Side-chain swaps in a nanobody against a LytTR-type domain protein

The target, an HTH LytTR-type domain-containing protein from Bacillales: MIEQIKQNYISLIGLKEETTYSLIADDLYYIESVDSKTFIYDENHVYESNKKLYELEKLLESTHFIRISKNLIVNTMYVDHVRALFNGRFEATLTNGEKVIVNRHYAKSFKEKFLK

The starting nanobody: QVQLVESGGGLVQAGGSLRLSCAASGNIFTRYTWGWYRQTPGSQRELVATISIDKATGAGNTNYVDSVKGRFTISGDNAKNTVYLQMSSLKPEDTAVYYCNLILHILGDGEEEDYWGQGTQVTVSS

Folding the sequences together gives this model.
């Protein structure tokens, strides 16, 4: 129990309006790369990270986060439902209603993580 | 499901001004593009202006057809899920039905959802 609680306290650093925040990973919805910058999203806010997407993927490998495309990592804790699309892709609807597309190259790993 | 409602059309004398509004109901996400289009009977729908919004980067890039540059201004109000078209120095050739368009950019692989309003008439008299 204590070991699992300790692992659930993975924190990321986020910048917003020149303020540095410590972000608890389990509160975050997804992480995105846009124009060589990395953005971290909780339910209502966007933060910039000084880490690259692949670095955050590794930091989060023991969590519910999974890479779903070249530029997007999603927290499967906040996936409400999924719908199969053509060509081996999925549409995932998050608990806030936002939709994300799981690329076919990532579909198997997404399915394994979401459906466990 | 998003629904778009335009308002603010009407009759105005040449040289006058009008402000069109378009409000979206439903969920709008991180990246979207608003557009205003216009159409006269017998012609294809013509792009007038767009604004592409990215909430993560703060970008709000606009584009205008040459015939309205300097006269029309597109702007958005994210808090109200509303886009505006401020039309100034109106000419009779601006007479048309104006349509609001919203493109929602679905994250991941560049999928899009495309929505249209029913249109609002703008008539510019000589």

The site is mostly beta strand. Target Y30, F39 and Y41 offer aromatic surface, L72, V100 and I101 are aliphatic, and E32, R89, E91, E98 and K99 supply charge. All structures and binding effects here are computed, not measured, and may be mistaken.

Numbering is sequential along each chain. Every swap is in the binder, and each variant is built on the running best, initially the starting nanobody.

1. The swaps are D to S at position 54, A to Y at 56 and D to R at 109. D54 has no steady partner, A56 rests on target F39 and Y41, and D109 on target I101. With these changes, predicted affinity falls. No reliable pose emerges, so contacts cannot explain why.

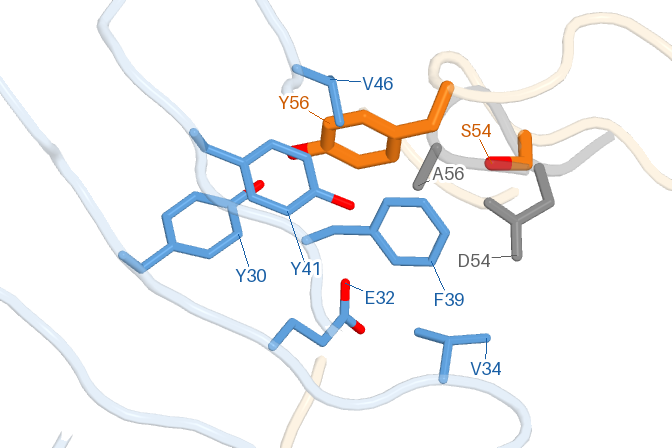
A to Y at 56 and D to S at 54, overlaid on the earlier pose, with old side chains gray, new ones orange and target residues, including F39 and Y41, blue. Here and below, any dashes link polar atoms that lie close in one sampled model; the description keeps to bonds found in a majority of the models.

2. Next come A to F at position 56, L to H at 107 and E to Q at 113. A56 touches the target's aromatics, L107 meets target Y30, L72 and V100, and E113 pairs with target K99. This variant is predicted to bind less tightly than the running best. Its placement is uncertain, but polar histidine may suit the hydrophobic patch poorly.

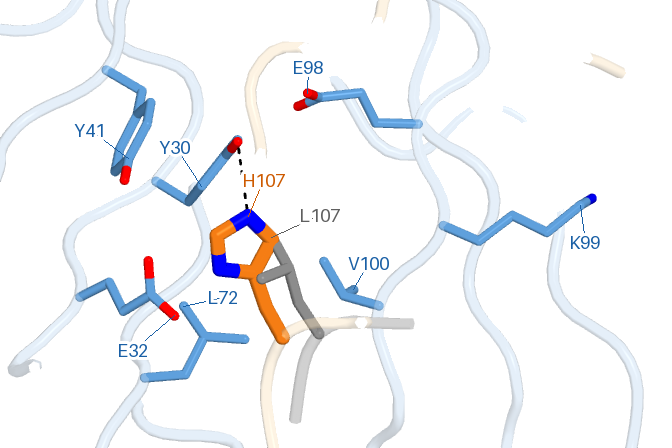
L to H at 107, with target Y30, L72 and V100.

3. This variant has F to W at position 29, A to S at 56 and G to W at 108. F29 lies against target G97 and E98, A56 against target F39 and Y41, and G108 grazes target S69, N71, L72 and I101. The predicted verdict is a regression from the running best. The pose is unresolved, though tryptophan may not fit where glycine sat.

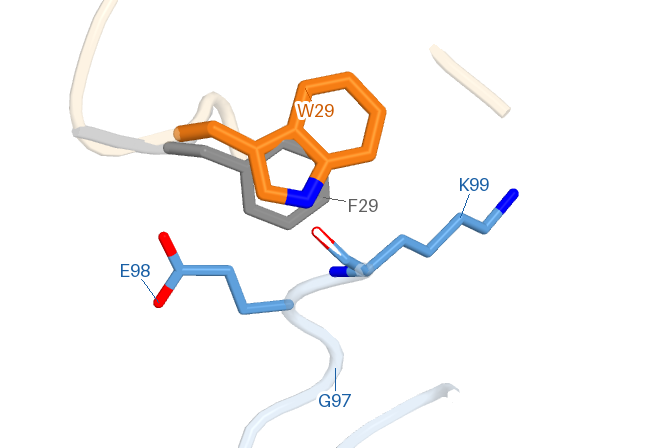
F to W at 29, overlaid on the earlier pose, with target G97, E98 and K99.

4. Here we have T to I at position 57, D to Q at 109 and E to K at 113. The old residues contact target F39, I101 and K99, respectively. This form is predicted to perform worse than the running best. No dependable contacts emerge, but target K99 could repel a lysine at 113.

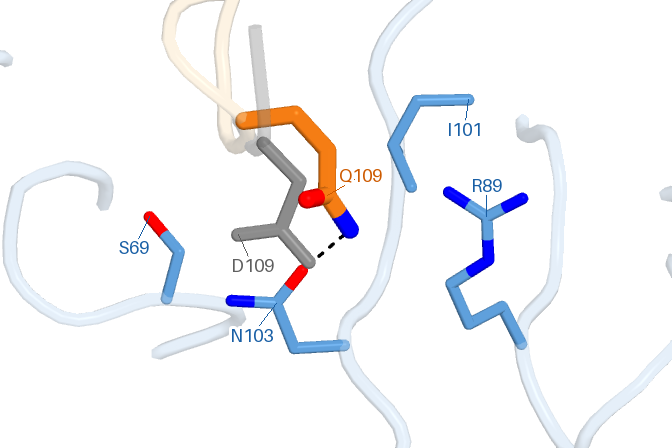
D to Q at 109, with target R89 and I101.

5. The swaps are R to F at position 31, T to V at 57 and L to I at 107. R31 forms a salt bridge with target E32, T57 touches target F39, and L107 sits on the hydrophobic patch. Owing to these swaps, the modelled complex weakens. Its geometry is unclear, but phenylalanine cannot keep the salt bridge, a plausible cost.

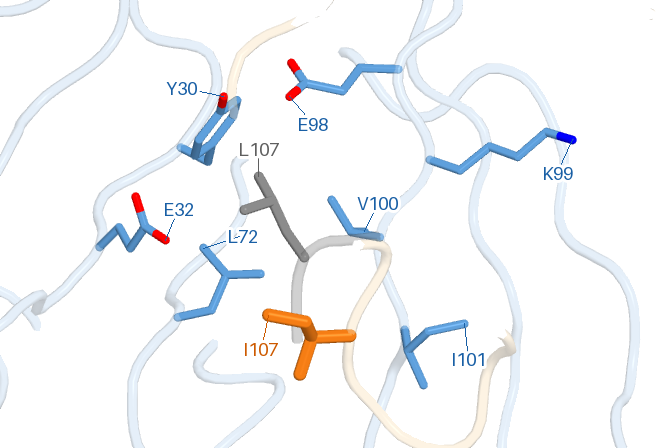
L to I at 107, overlaid on the earlier pose, with target Y30, L72 and V100.

6. Now take R to V at position 31, L to T at 107 and G to T at 108. R31 pairs with target E32, while L107 and G108 lie by target L72 and I101. The change seems to hurt predicted binding. Without a trustworthy pose, lost charge at 31 and added polarity at 107 are only suspects.

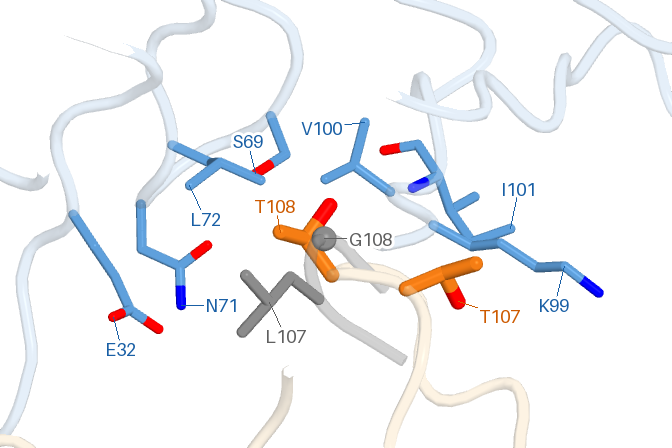
L to T at 107 and G to T at 108, overlaid on the earlier pose, with target S69, L72 and I101.

7. This variant combines A to F at position 56, L to I at 107 and E to K at 111. A56 touches target F39 and Y41, L107 the hydrophobic patch, and E111 forms a salt bridge with target R89. Through these swaps, computed affinity drops. The pose is unsettled, though reversing the charge at 111 could turn attraction into repulsion.

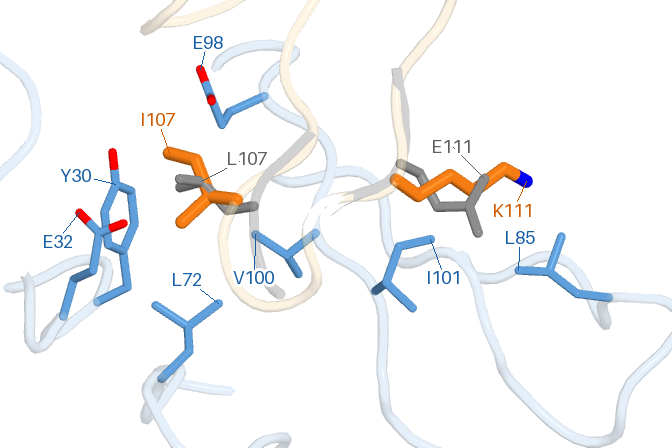
L to I at 107 and E to K at 111, with target Y30, L72 and I101.

8. Next are N to T at position 27, A to M at 56 and D to L at 109. N27 brushes target N96, A56 meets target F39 and Y41, and D109 target I101. The variant is expected to bind less tightly than the running best. It has no convincing placement, and the cause stays open.

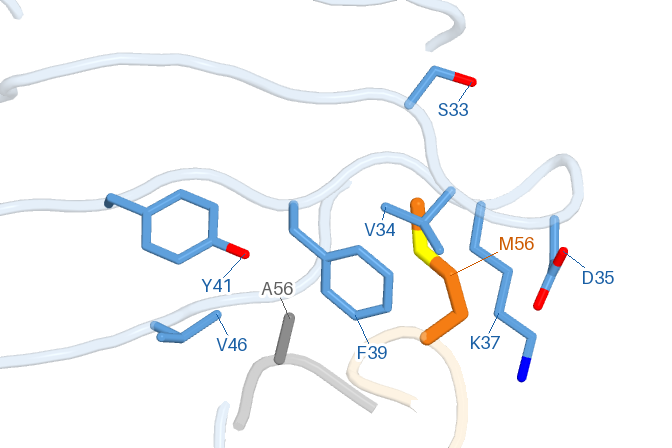
A to M at 56, overlaid on the earlier pose, with target V34, F39 and Y41.

9. The swaps are I to H at position 28, T to S at 30 and E to Y at 113. I28 has no steady partner, T30 hydrogen-bonds to target Y30 and E98, and E113 pairs with target K99 but sits near the like charge of target E91. The predicted verdict is a large improvement, and this becomes the running best. H28 meets target N96, S30 keeps both hydrogen bonds and adds one from its backbone to target E98, and Y113 hydrogen-bonds to target E91. Elsewhere, binder G108 bonds to target S69, L107 trades target V100 for E32, and F29 loses its packing. Replacing acid-acid repulsion with a hydrogen bond probably helps, though no swap is isolated.

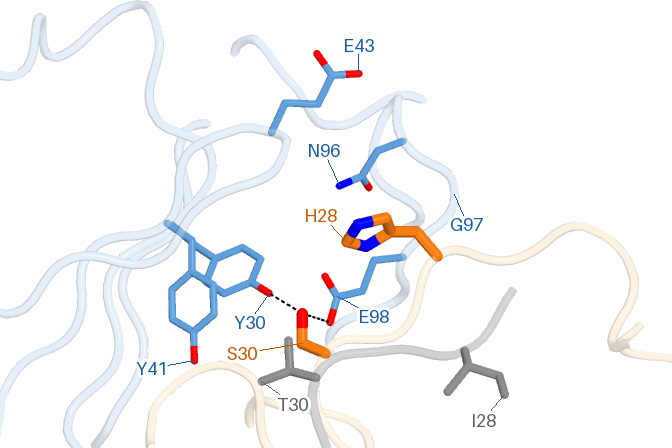
T to S at 30 and I to H at 28, with target Y30, N96 and E98.

10. This variant has F to G at position 29, R to Y at 31 and Y to R at 113. F29 now only grazes target E98, while R31 and Y113 engage target E32 and E91. This form performs far worse than the running best in the prediction. No clear pose results, but disturbing the partners of both glutamates may be costly.

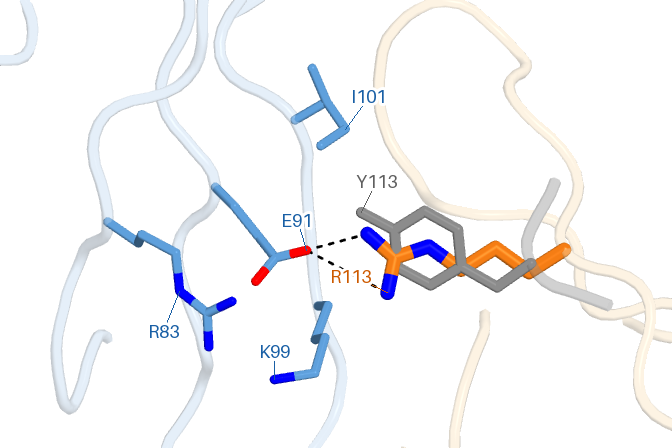
Y to R at 113, with target R83, E91 and K99.

11. Here we have A to S at position 56, G to A at 108 and Y to T at 113. A56 touches target F39, the G108 backbone bonds to target S69, and Y113 to target E91. With these swaps, the modelled complex weakens sharply. Its arrangement is uncertain, though threonine may be too short to reach target E91.

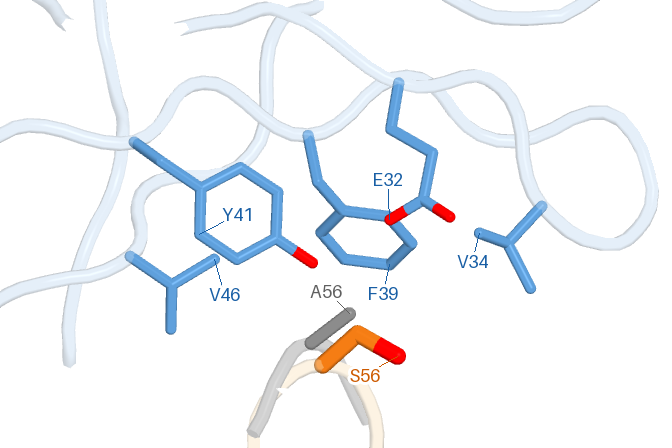
A to S at 56, with target F39 and Y41.

12. Now take A to L at position 56, L to M at 107 and D to W at 109. A56 touches target F39, L107 target Y30 and E32, and D109 now forms a salt bridge with target R89. The change seems to hurt predicted binding badly. With no reliable pose, added bulk and the lost salt bridge remain guesses.

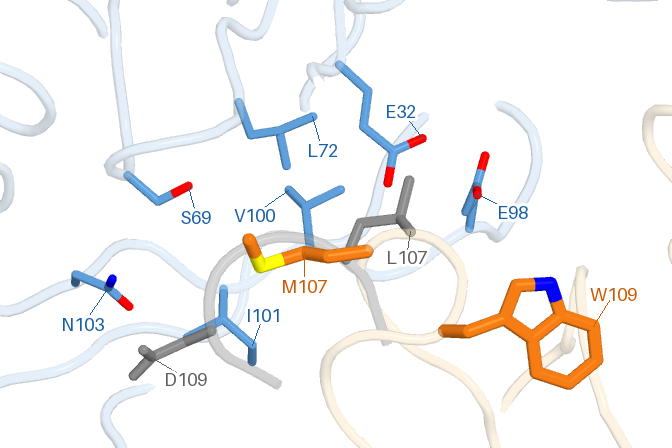
L to M at 107 and D to W at 109, with target L72, V100 and I101.

13. The swaps are T to I at position 57, I to T at 106 and L to V at 107. T57 now lacks a steady contact, I106 lies along target K99, V100 and I101, and L107 touches target Y30 and E32 while pairing backbones with I101. Through these swaps, predicted affinity rises, giving a new running best. I57 grazes target F39 and T106 rests on target K99. V107 meets target Y30, L72 and V100 and pairs backbones with both K99 and I101. Binder H28 bonds to target N44 and F29 regains its packing, while G108 and D109 lose their earlier contacts. Smaller side chains may let CDR3 lie closer along the target strand.

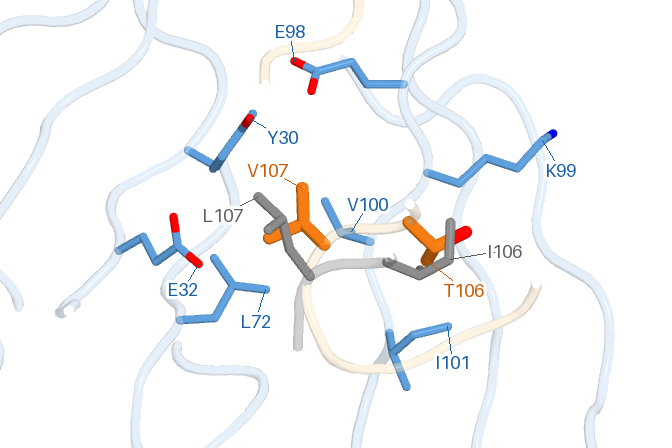
L to V at 107 and I to T at 106, with target K99, V100 and I101.

14. Next come K to V at position 55, A to I at 56 and D to Y at 109. K55 bonds to the backbone of target N44 and touches V46, A56 meets target F39, and the D109 backbone bonds to target R89. This variant is expected to bind far less tightly than the running best. Its contacts are unresolved, but losing the lysine's hydrogen bond could contribute.

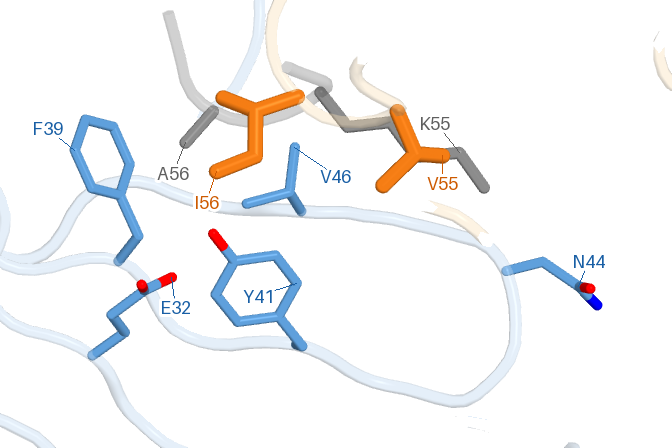
A to I at 56 and K to V at 55, with target F39, N44 and V46.

15. This variant combines F to W at position 29, R to S at 31 and V to Q at 107. F29 lies on target G97 and E98, R31 pairs with target E32, and V107 occupies the hydrophobic patch. The predicted verdict is a large regression. No firm pose emerges, but the missing charge at 31 and a polar residue at 107 are plausible causes.

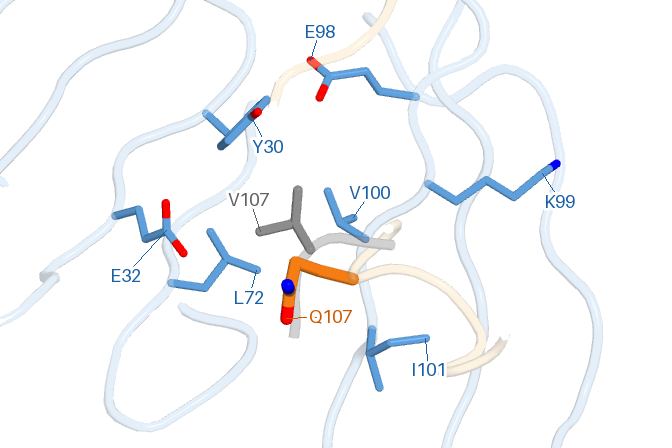
V to Q at 107, overlaid on the earlier pose, with target Y30, L72 and V100.

16. Here we have F to W at position 29, R to K at 31 and E to G at 111. F29 and R31 have the same partners as above, and E111 now pairs with target R83 while sitting near acidic target E91. This form is predicted to perform better than the running best and replaces it. W29 lies across target G97, E98 and K99 and bonds to the G97 backbone. K31 keeps the salt bridge to target E32 and bonds to Y41, while G111 has no steady partner. Broader packing and less repulsion may outweigh the salt bridge lost at 111.

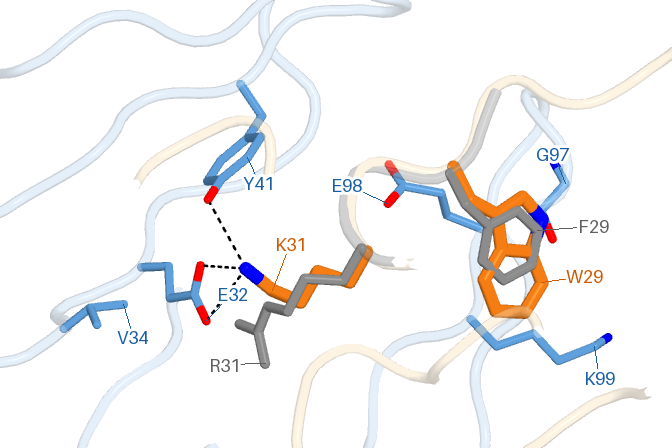
F to W at 29 and R to K at 31, with target E32, Y41, G97 and K99.

17. The swaps are L to G at position 104, H to Y at 105 and E to K at 112, all CDR3 residues without steady target contacts. The change seems to help predicted binding, and it is kept. The new residues have no steady partners either. Binder H28 shifts from target N44 and N96 to G97, W29 loses its hydrogen bond there, and V107 adds contact with target E32. Direct contacts do not explain the gain, which may reflect altered loop shape.

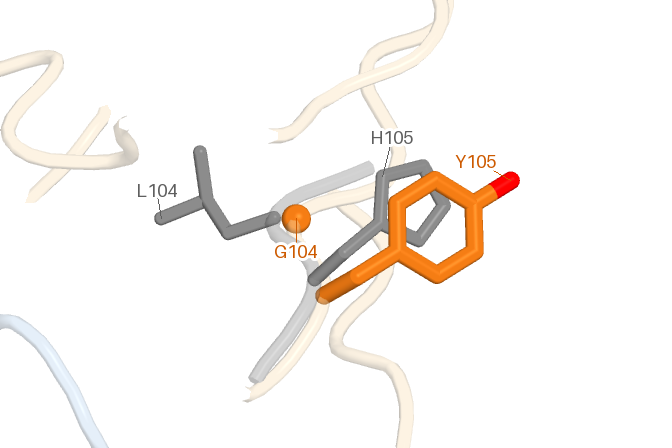
L to G at 104 and H to Y at 105, with no target residue close enough to draw.

The overall best is variant 17, which carries the swaps of variants 9, 13, 16 and 17. It has a confidently modelled interface and is predicted to bind far better than the start.

Its sequence: QVQLVESGGGLVQAGGSLRLSCAASGNHWSKYTWGWYRQTPGSQRELVATISIDKAIGAGNTNYVDSVKGRFTISGDNAKNTVYLQMSSLKPEDTAVYYCNLIGYTVGDGGKYDYWGQGTQVTVSS

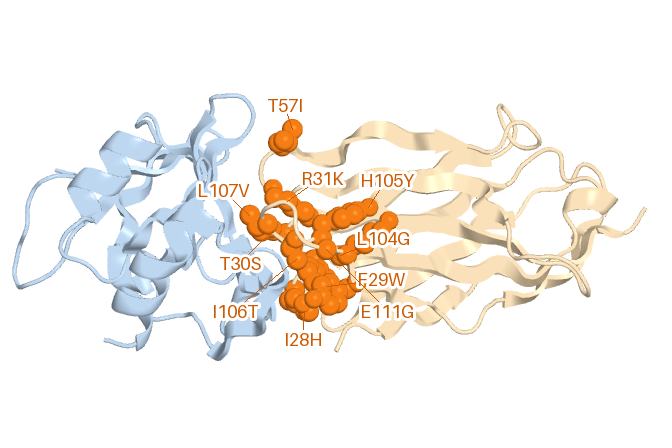
The final complex, with the target pale blue, the binder pale orange and side chains that differ from the start as orange spheres.

So what does this target want? The swaps always come in groups, so preferences at single positions are inferences. In CDR3, the predictions favor a compact hydrophobic valine at 107, resting on target Y30, L72 and V100 with its backbone paired to K99 and I101. Around it they favor threonine at 106, glycine at 108 and aspartate at 109. Tyrosine at 113 suits the mixed charges nearby, hydrogen-bonding to target R83 and E91 while lying against K99.

In CDR1, they favor histidine at 28 against target G97, an aromatic at 29 against target K99, a small hydroxyl at 30 for target Y30 and E98, and a positive charge at 31 for target E32. In CDR2, alanine at 56 is enough to meet target F39.

The predictions argue against removing the charge at 31, putting polar residues at 107 or positive ones at 113, and replacing binder A56, G108 or D109. Every variant that includes such a swap is predicted to bind worse.